User: The target is the protein TonB from Pseudomonadaceae.

Target sequence: MASRQYLPIAKQPPSYPQRALDMGLQGECTVSYTVDRQGRVESPTVVGDCHPLFIRPSLAAAKTFRYQPRIVDGRAVAVPDVRNTFHYRIE

Starting nanobody, numbered sequentially along the chain: QLQLVESGGGLVQAGGSMRLSCAASGTIDDYLVGWHRQAPGKQRELVAKIIGGSTSYDDSVKGRFTISRDNTKNTVYLQMNSLKVEDTAVYYCAAVKLTAVAKRYWGQGTQVTVSS

Reply: All the structures and binding effects that follow come from computation, not measurement.

User: Assume the binder takes K to G at position 49 and T to L at position 99. Is binding predicted to drop?

Reply: Yes, it is predicted to drop. Binder K49 in CDR2 forms a salt bridge with target D22, which glycine cannot make. T99 in CDR3 only grazes the target from P13 to Y16. The mutant has no reliable pose, so the missing charge is a plausible cause at most. The starting design remains the reference for comparison.

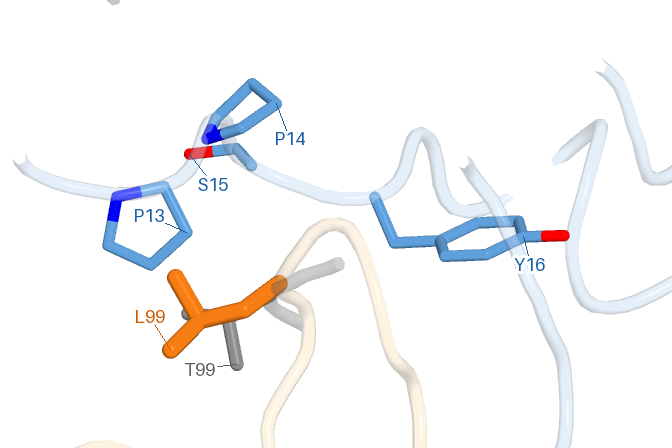
T to L at position 99 near target P13 to Y16, with the old side chain gray, the new one orange and target residues blue. Each close-up shows one of several predicted models, with close polar atoms joined by dashes; only those that persist from model to model count as bonds in the text.

User: Does a mutant with K to R at position 103 and R to Y at position 104 retain, exceed or fall short of the reference's predicted binding?

Reply: It is predicted to exceed it. In CDR3, K103 hardly reaches target E91, whereas R103 forms a salt bridge with it. Y104 keeps the backbone hydrogen bond that R104 makes to E91 and also rests against target L21 and I90, nonpolar side chains that suit an aromatic ring. Either edit could be responsible, and both carry forward into the new reference.

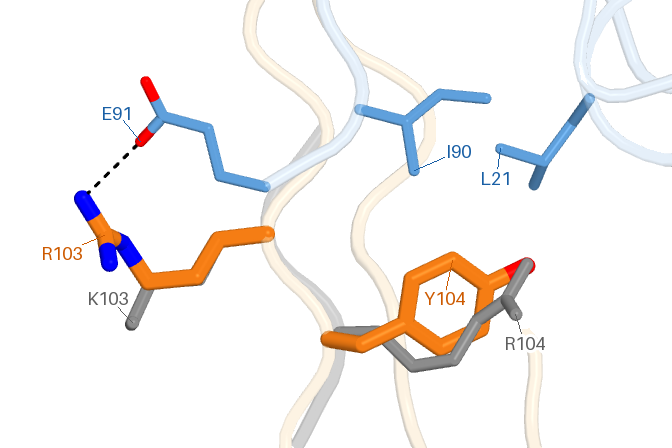
K to R at position 103 and R to Y at position 104, beside target L21, I90 and E91.

User: Gain, loss or no change from V to I at position 96 and T to D at position 99?

Reply: A large predicted loss. Both CDR3 residues make only light contact in the reference, V96 with target L21 and T99 with target P14 to Y16. Those contacts do not explain so steep a fall, and the mutant cannot be placed with confidence.

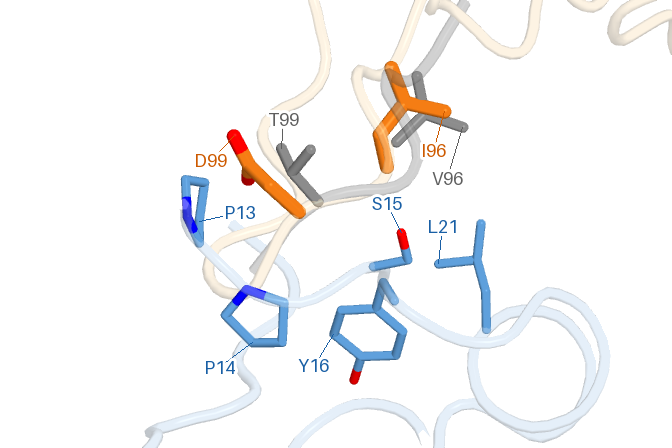
V to I at position 96 and T to D at position 99, with target P13 to Y16 and L21.

User: Label V to W at position 101 with A to W at position 102 as gain, loss or neutral.

Reply: A predicted loss, and a large one. Binder V101 lies against target R89 and E91, while A102 sits on target Y16 and bonds backbone to backbone with R89 and E91. No dependable pose emerges for the mutant. Such pairing needs the chains close together, and the tryptophans may be too bulky to allow it.

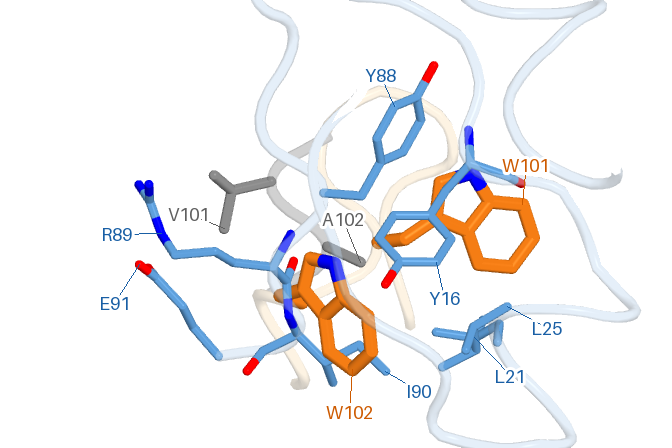
V to W at position 101 and A to W at position 102, overlaid on the reference pose near target Y16 and Y88 to E91.

User: Suppose the edits are L to W at position 98 and Y to T at position 104. Is binding expected to drop?

Reply: Yes, it is expected to drop sharply. Binder L98 leans on target Q18 and makes a backbone hydrogen bond with Y16, while binder Y104 covers target L21 and I90. Tryptophan may crowd the first site and threonine may underfill the second, though the mutant's placement is uncertain.

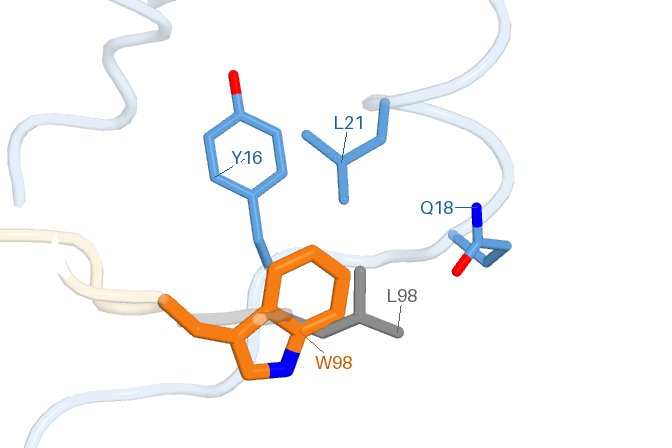
L to W at position 98, beside target Y16, Q18 and L21.

User: With L to R at position 32 and T to Y at position 99, does predicted binding match, exceed or fall short of the reference?

Reply: Predicted binding exceeds it. In CDR1, L32 simply rests on target Q18, but R32 hydrogen bonds to it and forms a salt bridge with D22, matching the polar, acidic side of the target helix. Binder Y99 replaces threonine's glancing contact with packing against target P13, and aromatic rings often pair well with proline. Their separate contributions are unknown, and both edits join the reference.

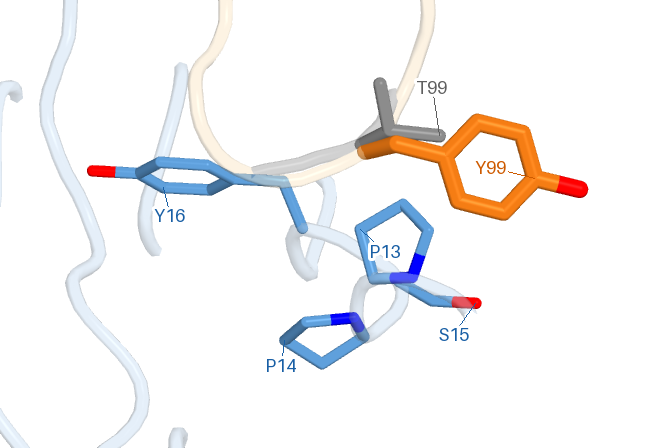
T to Y at position 99, beside target P13 to Y16.

User: Gain, loss or no change from Y to L at position 99 and Y to T at position 104?

Reply: A predicted loss. Binder L99 still meets target P13, as the tyrosine does. T104, however, gives up the packing on target L21 and I90 and the backbone bond to E91, which it now only brushes. That points to position 104, without excluding a cost at 99.

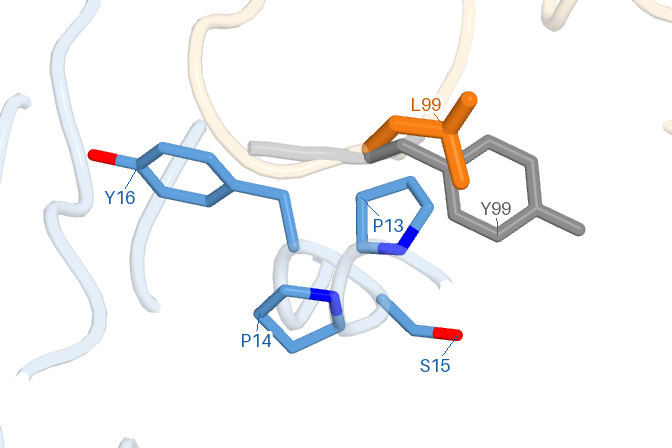
Y to L at position 99, near target P13 to Y16.

User: How would you label K to S at position 49 with I to G at position 51: gain, loss or neutral?

Reply: A large predicted loss. In the current reference, binder K49 hydrogen bonds to target Q18 and pairs with D22, while I51 just skims Q18. The mutant has no trustworthy pose. Serine is short and uncharged, so it probably cannot replace lysine, and glycine may loosen CDR2.

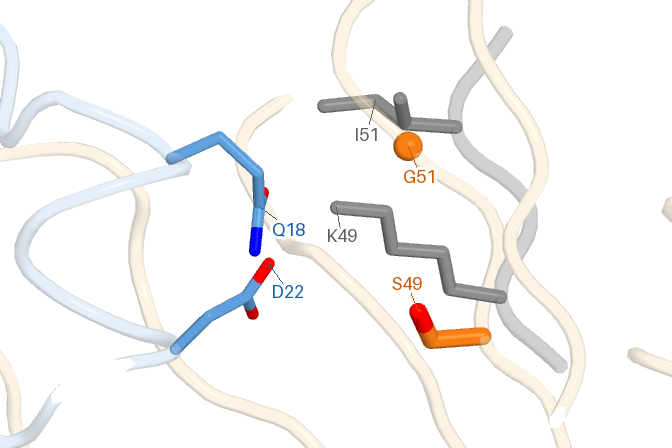
K to S at position 49 and I to G at position 51, near target Q18 and D22.

User: Assume A to D at position 100 and R to Y at position 103. Is binding predicted to fall?

Reply: Yes, it is predicted to fall steeply. Binder A100 nestles against target P14 and Y88, with a backbone bond to P14. Aspartate would bring a charge into that largely nonpolar spot, and tyrosine cannot reproduce the salt bridge from R103 to target E91. Both explanations are inferences, since the mutant's pose is unresolved.

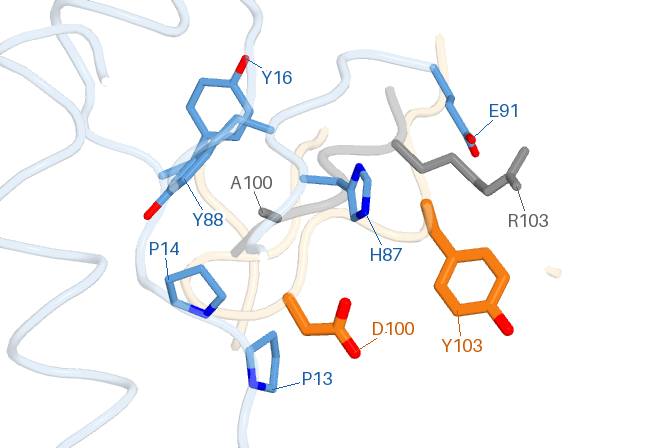
A to D at position 100 and R to Y at position 103, overlaid on the reference pose near target P14, Y88 and E91.

User: Does R to K at position 103 with Y to R at position 104 retain, exceed or fall short of the reference's modelled binding?

Reply: It falls short in the model. These edits restore the starting residues, and K103 loses the salt bridge to target E91. R104 keeps the backbone bond to E91, touches target L21 and hydrogen bonds to its backbone, but no longer packs against I90. This again favors R103 and Y104 as a pair.

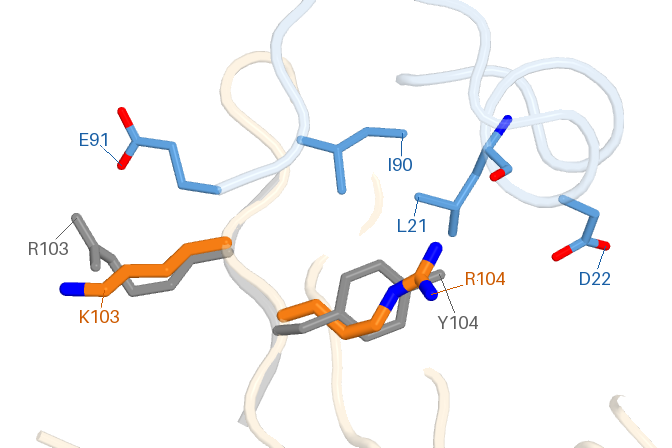
R to K at position 103 and Y to R at position 104, with target L21, D22, I90 and E91.

User: Gain, loss or no change from L to F at position 98 and Y to R at position 104?

Reply: A large predicted loss, with no convincing pose. The edits replace the binder's leucine against target Q18 and its tyrosine against L21 and I90. The previous mutant still docks with R104, which suggests that phenylalanine fits poorly at 98, although that edit is not tested alone.

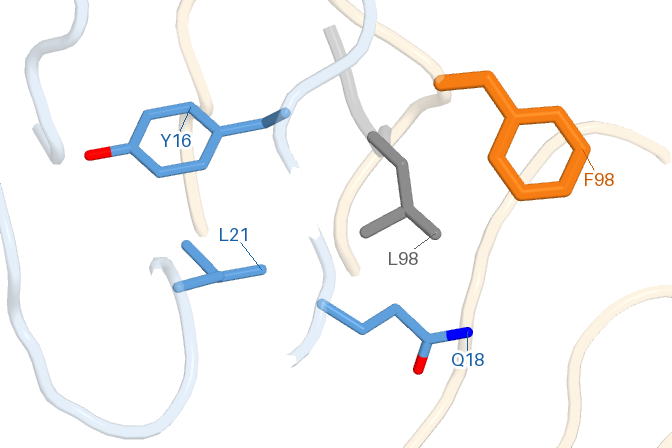
L to F at position 98, overlaid on the reference pose beside target Y16, Q18 and L21.

User: Label K to N at position 49 with Y to N at position 99 as gain, loss or neutral.

Reply: A loss, predicted to be large. Binder N49 has no lasting contact with the target, whereas lysine engages Q18 and D22. N99 loses the packing on target P13 and only grazes P14 and Y16. A new backbone bond from binder A100 to target R89 apparently fails to compensate.

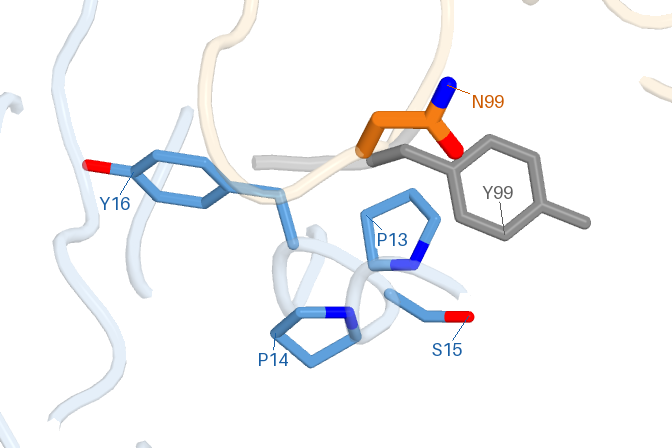
Y to N at position 99, beside target P13 to Y16.

User: Suppose the binder takes R to L at position 32 and A to Y at position 100. Does predicted binding drop?

Reply: Yes, predicted binding drops a long way. Leucine cannot make the polar bonds from R32 to target Q18 and D22, and tyrosine may overfill alanine's space by target P14 and Y88. This mutant has no settled pose, while earlier designs dock with L32, so suspicion falls more on position 100.

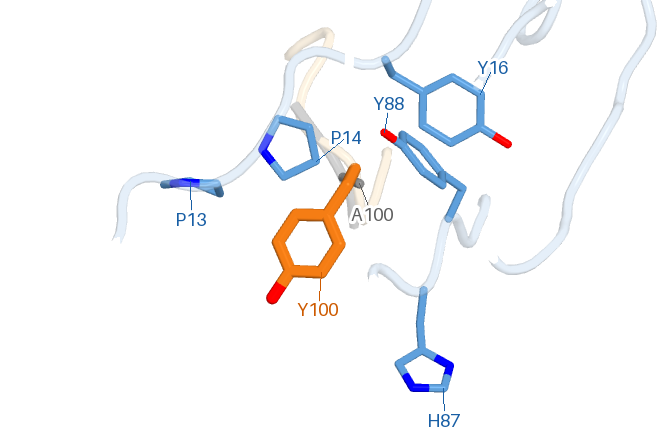
A to Y at position 100, near target P14, H87 and Y88.

User: Does R to W at position 32 with L to I at position 98 retain, exceed or fall short of the reference's predicted binding?

Reply: It is predicted to fall far short. Tryptophan lacks the charge that pairs binder R32 with target D22. Isoleucine branches closer to the backbone than leucine, which might disturb the packing on target Q18 or the backbone bond to Y16. The modelled pose is too uncertain to tell.

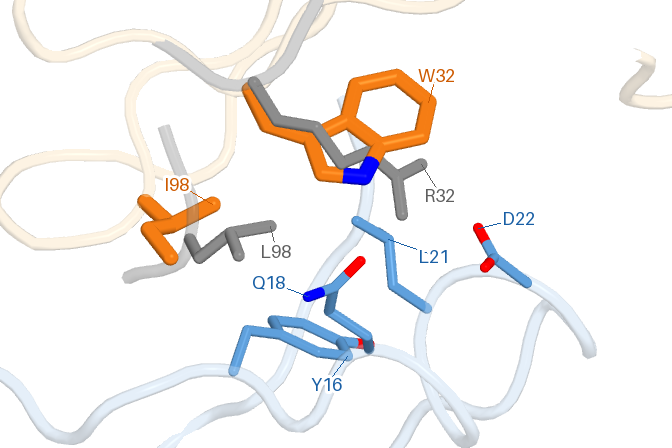
R to W at position 32 and L to I at position 98, overlaid on the reference pose near target Y16, Q18 and D22.

User: Gain, loss or no change from V to I at position 96 and A to F at position 102?

Reply: A large predicted loss. Binder V96 rests on target L21 and A102 on target Y16, and enlarging both leaves no credible pose. Phenylalanine may obstruct backbone pairing with target R89 and E91, as tryptophan might. Yet I96 also appears in an earlier large loss, so either edit could matter.

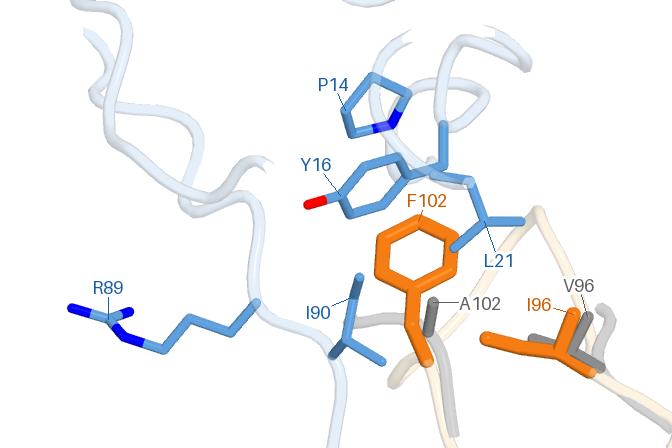
V to I at position 96 and A to F at position 102, with target Y16, L21, R89 and I90.

User: Is Y to R at position 99 with V to G at position 101 best labelled gain, loss or neutral?

Reply: A predicted loss. Binder R99 keeps the contact with target P13. G101 trades valine's packing on target R89 and E91 for a backbone bond to R89, and binder Y104 loses its backbone bond to E91. Glycine's flexibility may let this stretch of CDR3 shift.

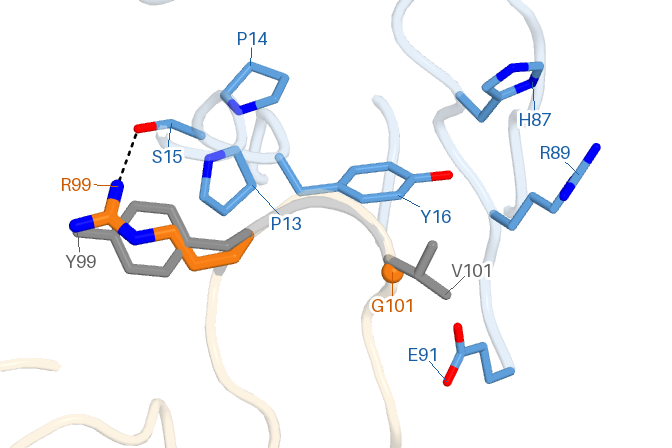
Y to R at position 99 and V to G at position 101, near target P13, R89 and E91.

User: Assume A to V at position 100 and V to K at position 101. Is binding predicted to drop?

Reply: Yes, a large drop is predicted. Binder V100 still contacts target P14 and Y88, but its backbone bonds to R89 instead of P14. K101 scarcely meets target R89 and E91, where valine packs. Target E91 also loses its salt bridge to R103 and its backbone bond to Y104, suggesting that the disturbance spreads along CDR3.

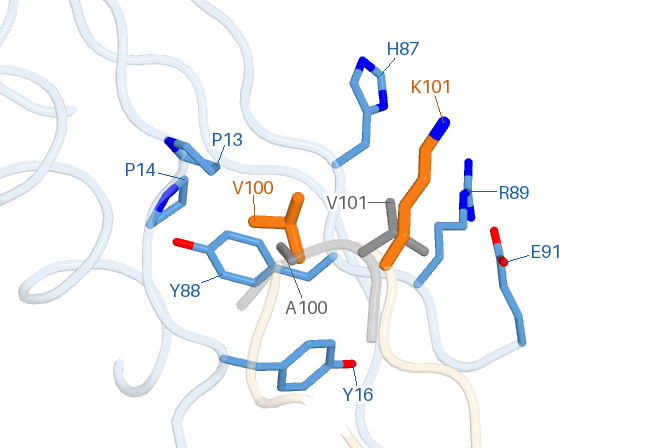
A to V at position 100 and V to K at position 101, with target P14, Y88, R89 and E91.

User: With A to G at position 100 and Y to N at position 104, does predicted binding match, exceed or fall short of the reference?

Reply: Predicted binding falls far short, and no clear pose emerges. Glycine removes the methyl group facing target P14 and Y88, while asparagine offers a small polar group in place of the ring on target L21 and I90. Lost nonpolar contact at either site is a reasonable explanation.

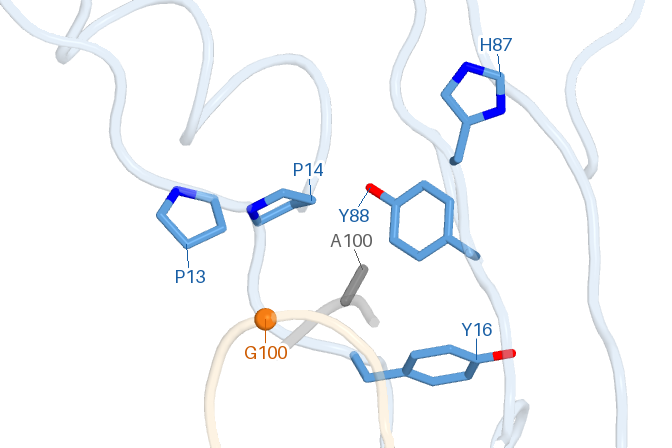
A to G at position 100, beside target P14, H87 and Y88.

User: Which design comes out best overall?

Reply: It is the reference carrying L to R at position 32, T to Y at position 99, K to R at position 103 and R to Y at position 104. Its predicted binding is far better than the starting design's, with moderate confidence in the modelled interface.

Final sequence: QLQLVESGGGLVQAGGSMRLSCAASGTIDDYRVGWHRQAPGKQRELVAKIIGGSTSYDDSVKGRFTISRDNTKNTVYLQMNSLKVEDTAVYYCAAVKLYAVARYYWGQGTQVTVSS

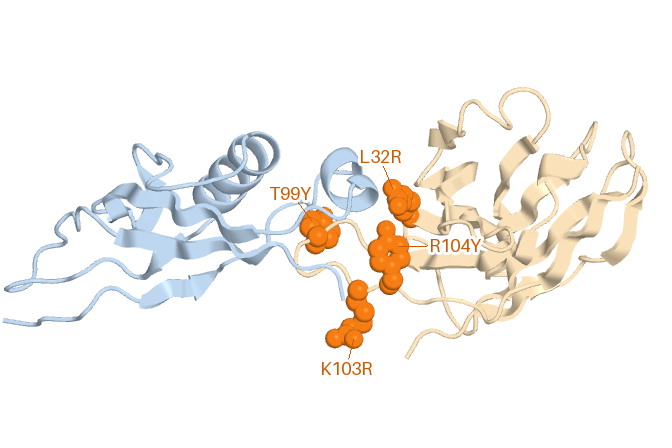
The whole final complex, with the target pale blue, the binder pale orange and side chains that differ from the start as orange spheres.

User: What does this target want from a binder?

Reply: The predictions favor a CDR3 whose backbone bonds to target P14, Y16, R89 and E91. Its core suits modest nonpolar side chains: V96, L98, V101 and the small A100 and A102. Larger groups fit at its edges, with Y99 on target P13 and Y104 on target L21 and I90. Long, positive side chains serve the polar sites, R32 and K49 at target Q18 and D22, and R103 at target E91.

The predictions argue against aromatic bulk at binder positions 98 and 100 to 102, glycine or charge at 100 or 101, removing the positive charges facing target D22, and replacing the ring at 104. Because every mutant combines two edits, each preference for a single position remains an inference.